# Nanobody design against a barstar domain protein

The target is a barstar (barnase inhibitor) domain-containing protein from Planctomycetota.

Target sequence: MLIRIDARRLTDAAGLHATLSEVLGFPAGYGKNLDALVDCLTHLDDPKAGMTKVHVLPGQVALLVIDHLTGKSAKEAAQVTALLDAVAFVNWRRLEKGQPPVLAVAYDHG

Starting nanobody, numbered sequentially along the chain: QVQLVESGGGSVQAGGSLRLSCAASGRPISTFKMAWFRQAPGKERENVAVILRSSVLTYYAESVKGRFTISRDNAKNTVYLQMNSLKPEDTAVYYCAATGLIINVVVRPSEVDYWGQGTQVTVSS

The two are predicted to dock like this:
């Protein structure tokens, strides 16, 4: 599963959460904070949780590809940092419970 | 070229509280995963708390969960450890640590880029 994230939208927290909500289909009432993001991403392999419209099969990983990343904006860097921290936290919580990781991130910047 | 200097250690009776501070210089702590470790006499240095760069996501060792709170103030370039309901078992030298390694949550001593010199915490029964 390949999910594209447009870094041009990663200018603030609102942009981060809007982008991820759109590409993964978060539910109405999504809390738009890192705890809510972690909760939604933790259940990517569980369609019955109702936390996303996009799913992976058990044991599969969703590959988040960050496009148009410049590496030159502090605002961009802050949001990418938040995303990477959320990904690390999700995978760690799952592994602590004996569950497979569910996320990977790929990006390139100049 | 990051220096970490801990303060706030001391002696306290069981059930008491202490707040440790870790003042950083050289580089912004916002670029680091920050952690507190402790080392009791005769024991290995252990990771007791981590705060990720986003400042929202945290980890605590099971032995301190619910009693310790890690926080950071990026404007002051300082990390804190609030320690409540202290027990004699919490007696140790406490170390502030910084790592640029973003993979995983728990920090192992081998992954630390910069250590503080440590501050003694003694909890008497």
């Amino acid at each position: 599963m390949l999910i594209r994230i447009d870094a041009r939208r990663l200018t603030d927290a609102a942009g981060l959460h809007a982008t991820l909500s759109e590409v993964l289909g978060f539910p109405a009432g999504y809390g738009k904070n890192l705890d809510a993001l972690v909760d939604c991403l933790t259940h990517l392999d569980d369609p019955k949780a109702g936390m996303t419209k996009v799913h992976v099969l058990p044991g599969q990983v969703a590959l988040l590809v960050i496009d148009h990343l410049t590496g030159k904006s502090a605002k961009e860097a802050a949001q990418v940092t938040a995303l990477l921290d959320a990904v690390a936290f999700v995978n760690w919580r799952r592994l602590e419970k004996g569950q497979p990781p569910v996320l990977a991130v790929a990006y390139d910047h100049g | 070229q990051v220096q970490l200097v801990e303060s706030g250690g001391g002696s306290v009776q069981a059930g008491g509280s202490l707040r440790l501070s870790c003042a950083a210089s050289g580089r912004p702590i916002s670029t680091f995963k920050m952690a507190w470790f402790r080392q009791a006499p005769g024991k290995e240095r252990e990771n007791v708390a981590v705060i990720l760069r986003s400042s929202v996501l945290t980890y605590y060792a099971e032995s301190v969960k619910g009693r310790f709170t890690i926080s950071r103030d990026n404007a002051k370039n300082t990390v804190y450890l609030q320690m409540n309901s202290l027990k004699p078992e919490d007696t140790a030298v406490y170390y502030c640590a910084a790592t640029g390694l973003i993979i995983n949550v728990v920090v192992r001593p081998s992954e630390v880029d910069y250590w503080g010199q440590g501050t003694q915490v003694t909890v008497s029964s």

All structures and outcomes here are computational predictions, with no assay behind them.

## CDR2 and CDR3 on the target helices

The predicted grip of the L52M/I103L mutant on the target tightens. In CDR2, M52 lies against target D85 and F89, as leucine did. In CDR3, L103 reaches target L84 and V87, where isoleucine had no stable contact. That added hydrophobic packing may outweigh the loss of binder R53's salt bridge to target D85, though neither change is tested alone. This mutant becomes the incumbent.

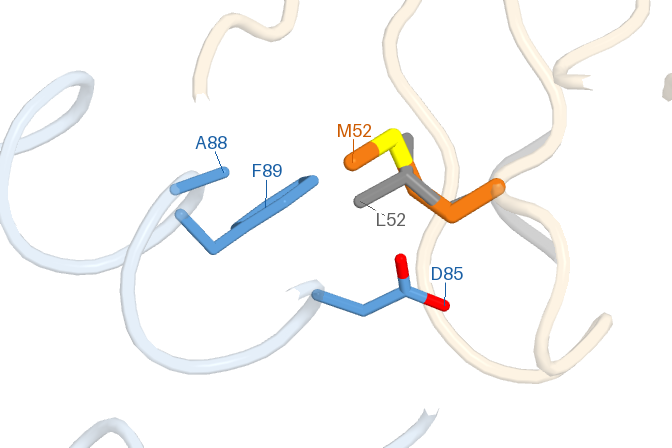
L52M beside target D85, A88 and F89, with the old side chain gray, the new one orange and target residues blue. Here and below, any dashes link polar atoms that lie close in one sampled model; the description keeps to bonds found in a majority of the models.

Swapped into the incumbent, Y59L/I102Y impairs predicted binding. L59 still meets target W92 but lacks an aromatic ring, and position 102 only grazes the target before and after. Binder L103 and V105 lose target V87 and A88, respectively, suggesting a less well seated CDR3.

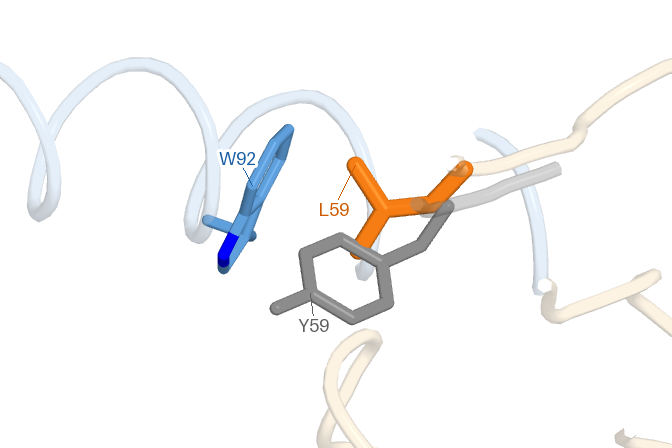
Y59L beside target W92.

Carrying M52F/V105Y, the binder is greatly impaired in predicted binding. Binder M52 and V105 both rested against target F89, and two added rings might crowd that spot. The mutant cannot be placed reliably on the target, so this remains a guess.

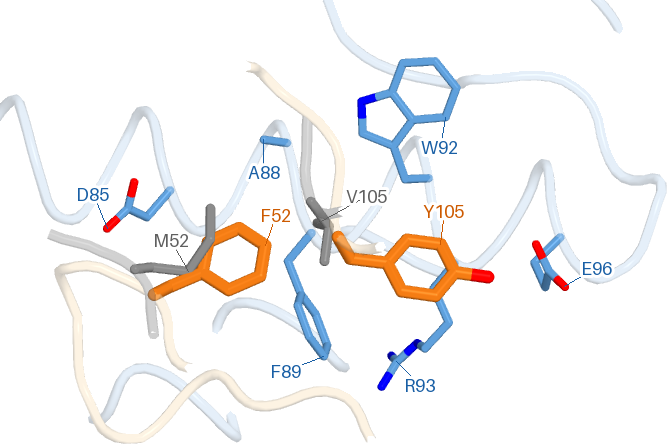
M52F and V105Y with target D85, A88, F89, W92, R93 and E96.

Carrying V107T, the binder is predicted to bind better than the incumbent. Valine made no lasting contact, whereas the similarly sized but more polar threonine settles against target W92. Binder R53 also regains its salt bridge to target D85, and binder L57 adds target A86, so the benefit may extend across both loops. The change is kept.

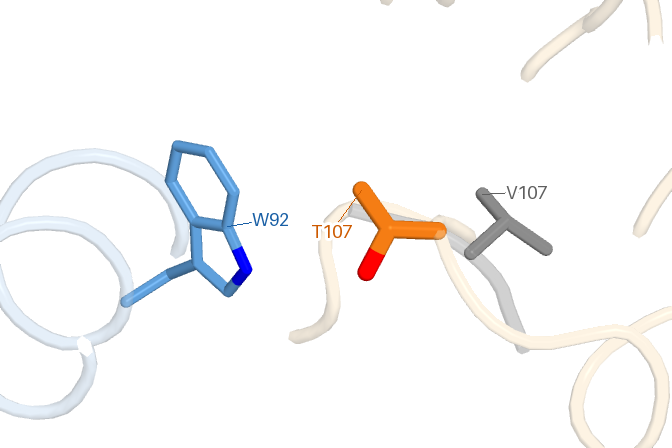
V107T beside target W92, with the old binder laid onto the new pose.

## Around target D85 and V87

With K33A, the binder is expected to bind about as tightly. This CDR1 lysine only brushed target D85, and alanine has no stable contact, so the positive charge seems dispensable. The incumbent retains K33.

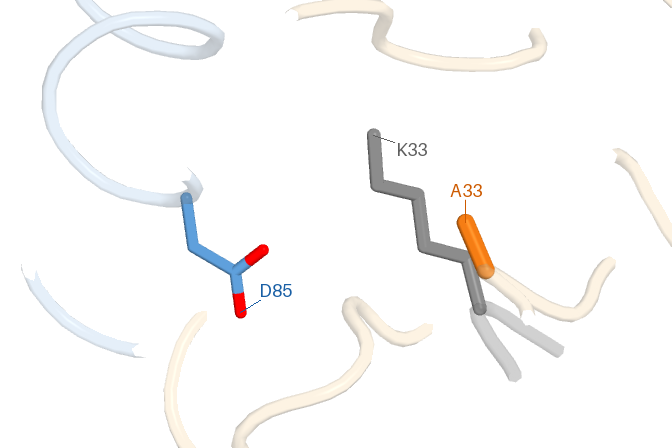
K33A near target D85.

S54D/N104F in the binder greatly weakens predicted binding. Binder S54 made a backbone hydrogen bond to target D85. Aspartate loses that bond and puts a negative charge beside the target's own, a likely source of repulsion despite a new contact with target L34. Binder F104, meanwhile, gives up asparagine's faint contact with target A88.

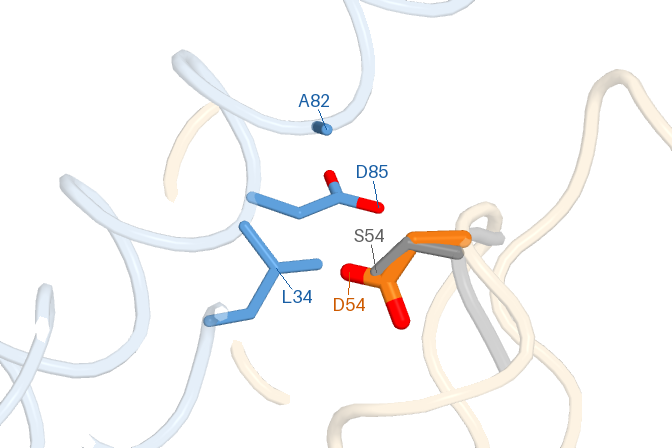
S54D with target L34, A82 and D85.

The modelled grip of the L101I/L103F mutant loosens. Binder position 101 has no persistent contact in either form. L103 packed against target V87, but the rigid phenylalanine ring only skims target V87, A88 and N91, suggesting a poorer fit. A new salt bridge from binder R108 to target E96 does not rescue the mutant.

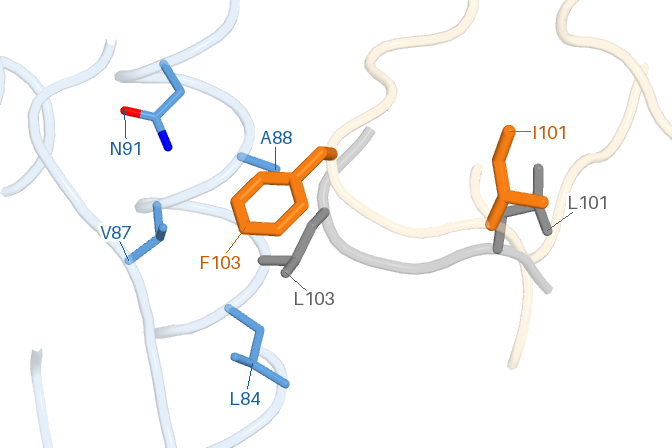
L101I and L103F with target L84, V87, A88 and N91.

## The patch from target L34 to W92

Introduced into the incumbent, L57E/Y59W severely impairs predicted binding, and no dependable pose emerges. Binder L57 covered target L34, V38, D85, A86 and F89. Glutamate would place a charge in this largely nonpolar site, next to an aspartate, although the bulkier W59 could also fit badly against target W92.

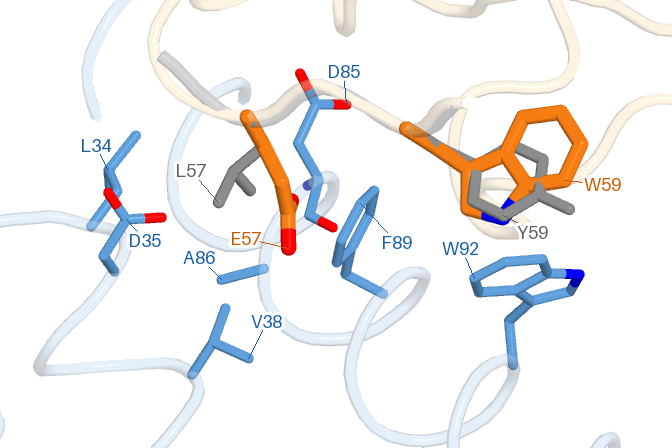
L57E/Y59W laid onto the earlier design's pose, with target L34, D35, V38, D85, A86, F89 and W92.

Carrying Y59S/L103V, the binder is impaired in computed binding. S59 keeps target W92 and adds F89, but offers far less surface than tyrosine. The shorter V103 loses target V87, and binder L57 slips off target V38 and A86. Packing appears to thin in both loops.

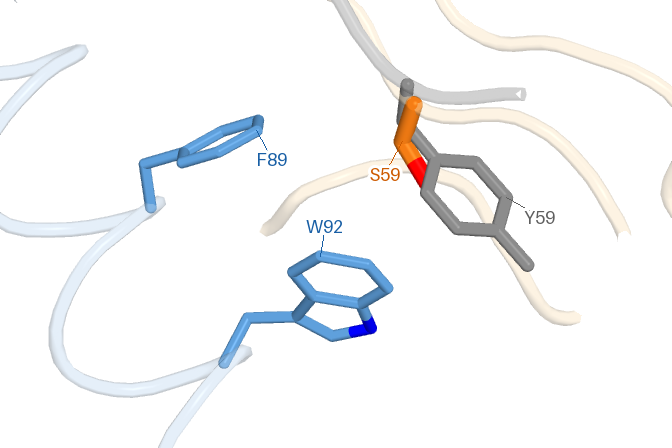
Y59S beside target F89 and W92.

Carrying V56L/T107S, the binder is predicted to bind far worse than the incumbent. Valine at 56 rested on target L34, whereas leucine merely grazes target D35. S107 loses threonine's methyl group but stays against target W92 and even hydrogen-bonds to it. These contacts do not readily explain so large a drop.

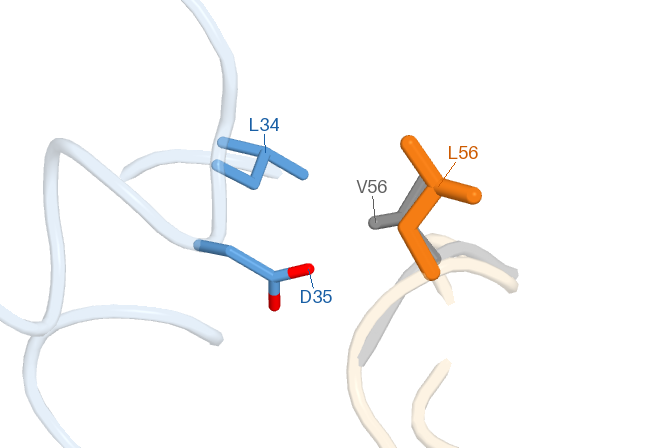
V56L with target L34 and D35.

## The CDR2 turn

With S54T, the binder is expected to bind just about as tightly. Threonine preserves serine's backbone hydrogen bond to target D85 and its contact with target A82. It adds target L34, while binder V56 loses that residue and binder L57 loses target A86, perhaps an even trade. Serine stays.

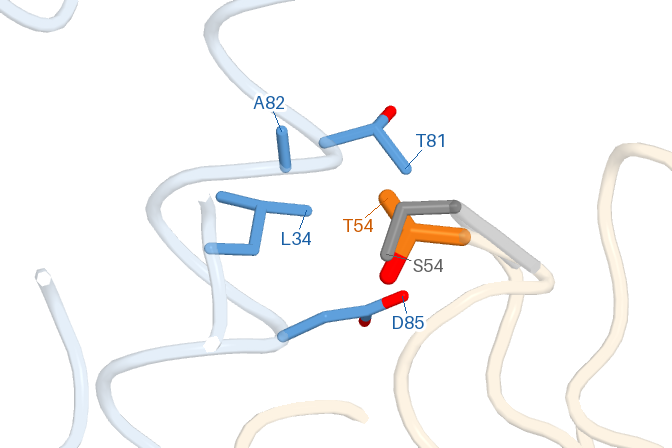
S54T with target L34, T81, A82 and D85.

S55G in the binder leaves predicted binding essentially as it is. Neither residue holds a contact with the target. Binder R53 loses its salt bridge to target D85 at no evident cost, suggesting that this charge pair is not essential. The change is not adopted.

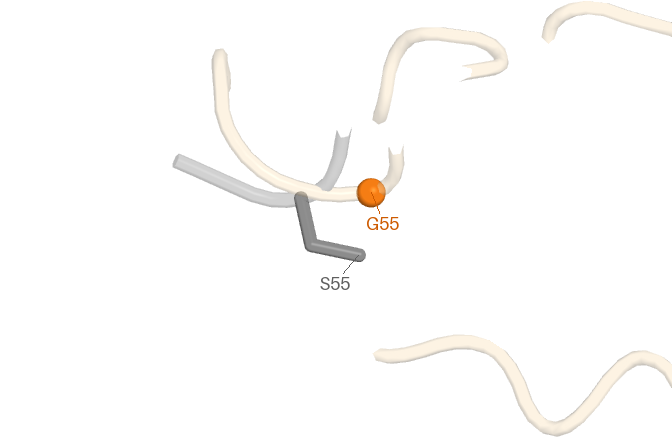
S55G, with no target residue close enough to draw.

## CDR3 and its neighbors

The predicted grip of the L103F/T107V mutant loosens sharply. F103 gives up leucine's hold on target V87, and the return to valine at 107 gives up threonine's on target W92. Binder I102 and V106 pick up target L84 and W92, respectively, but seem to be poor substitutes.

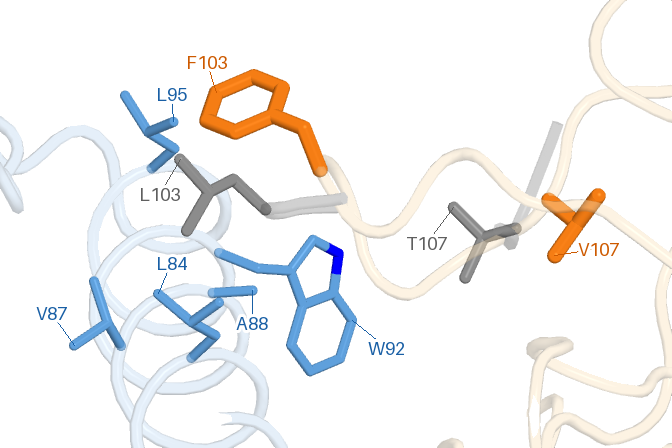
L103F and T107V with target L84, V87, A88, W92 and L95.

Placed in the incumbent, T58Y/L103D strongly impairs predicted binding. Binder position 58 hardly reaches target F89 with either side chain. D103 loses target V87 and only brushes A88. A carboxylate facing this hydrophobic surface is the likelier cause, though the two changes are not separated.

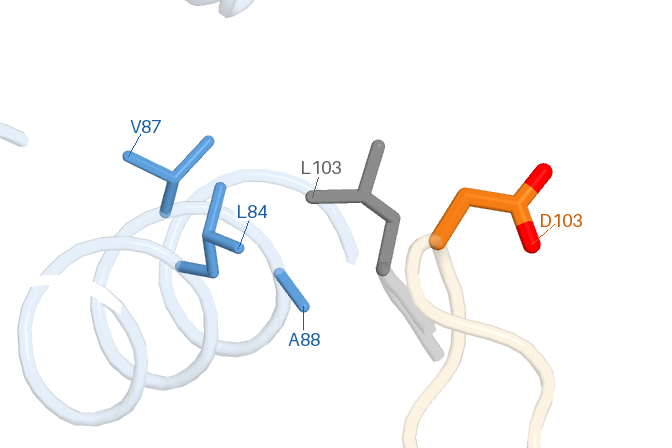
L103D with target L84, V87 and A88.

Carrying L103V alone, the binder is impaired in modelled binding. Valine is hydrophobic but one carbon shorter than leucine, and it trades packing on target V87 for a glancing contact with A88. This single change suggests that the position needs reach as well as nonpolar character.

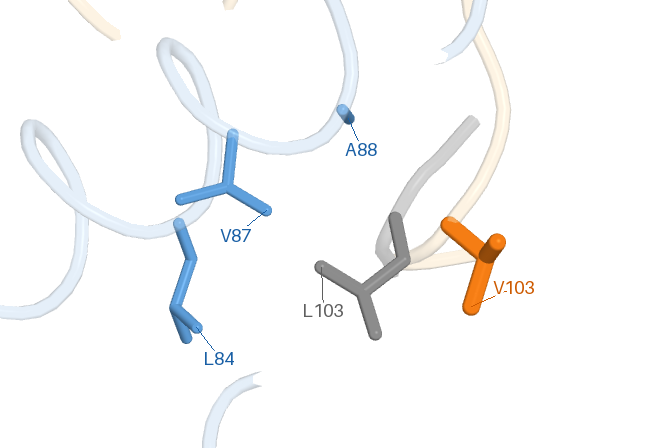
L103V with target L84, V87 and A88.

Carrying T99S/V106P, the binder is predicted to bind better than the incumbent. Neither CDR3 position has a stable target contact before or after, so contacts do not explain the gain. Proline may stiffen the loop between binder V105 and T107, both of which meet target W92, but serine could contribute too. Both changes are carried forward.

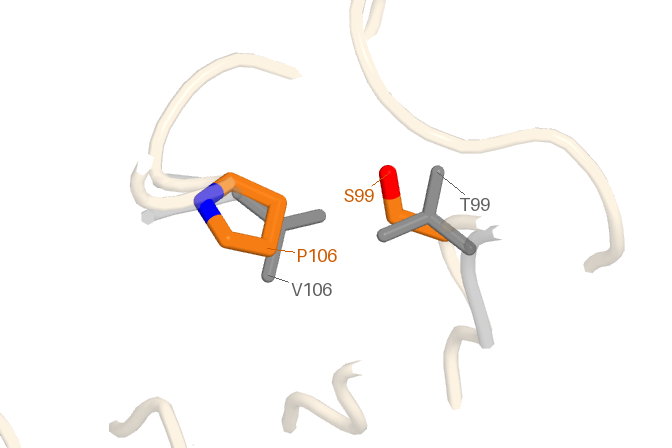
T99S and V106P, with no target residue close enough to draw.

With K33A/L103V, the binder is expected to bind less tightly. A33 loses lysine's faint contact with target D85, and V103 loses both target L84 and V87. The earlier single mutants point to the valine, since K33A alone made little difference.

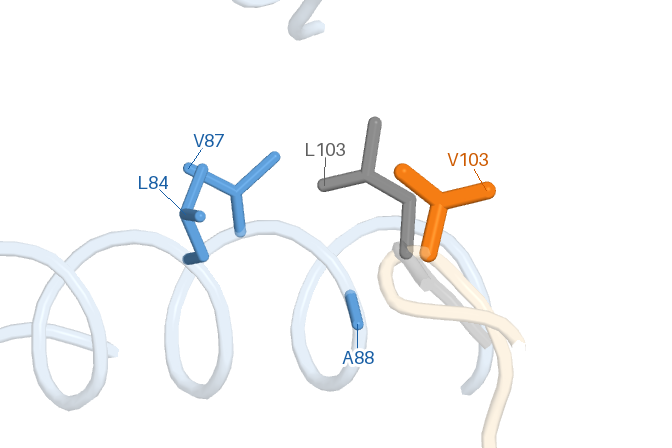
L103V beside target L84, V87 and A88.

L57I/Y59L in the binder weakens predicted binding. Isoleucine, branched closer to the backbone, keeps target D85 and F89 but loses L34, V38 and A86. L59 retains target W92 and adds F89, while binder M52 loses target F89. The shrunken footprint at 57 is a plausible cause, although the missing tyrosine may also matter.

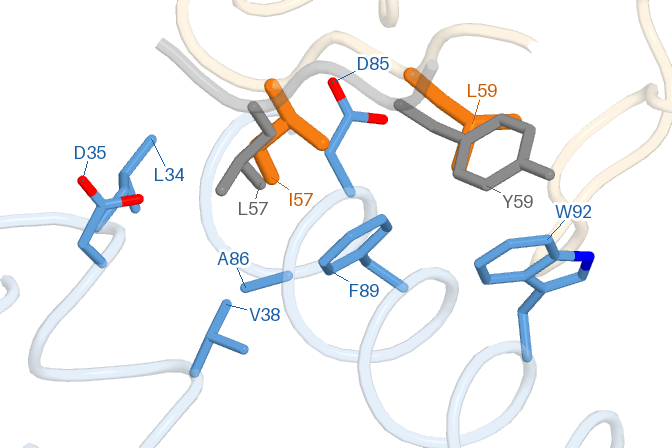
L57I and Y59L with target L34, D35, V38, D85, A86, F89 and W92.

## The assembled interface

The best design combines L52M, T99S, I103L, V106P and V107T. It is predicted to bind far better than the starting nanobody, with a confidently modelled interface.

Final sequence: QVQLVESGGGSVQAGGSLRLSCAASGRPISTFKMAWFRQAPGKERENVAVIMRSSVLTYYAESVKGRFTISRDNAKNTVYLQMNSLKPEDTAVYYCAASGLILNVPTRPSEVDYWGQGTQVTVSS

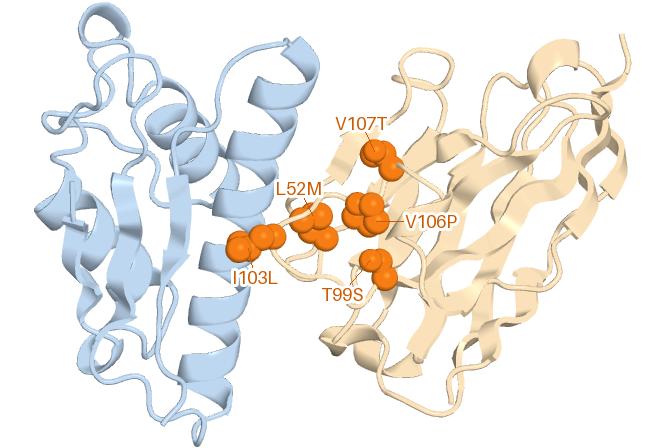
The final complex, with the target pale blue, the binder pale orange and side chains that differ from the start as orange spheres.

The predictions favor closely fitted, mostly hydrophobic side chains against the target's helices. Binder position 57 suits leucine, which spans target L34, V38, D85, A86 and F89. Position 103 also suits leucine, which reaches target L84 and V87. Binder M52 and V105 share target F89, while binder Y59, V105 and T107 gather around target W92, with threonine preferred to valine at 107. Behind these contacts, the S99/P106 pair is favored in CDR3.

Target D85 is the polar anchor, making backbone hydrogen bonds with binder R53 and S54. A small neutral residue, serine or threonine, suits position 54, while the R53 salt bridge appears optional.

The predictions argue against valine or phenylalanine at binder position 103. They also disfavor acidic residues at 54, 57 or 103, added rings at 52 and 105, and replacement of V56, L57 or Y59, although, like phenylalanine at 103, these changes appear only in double mutants.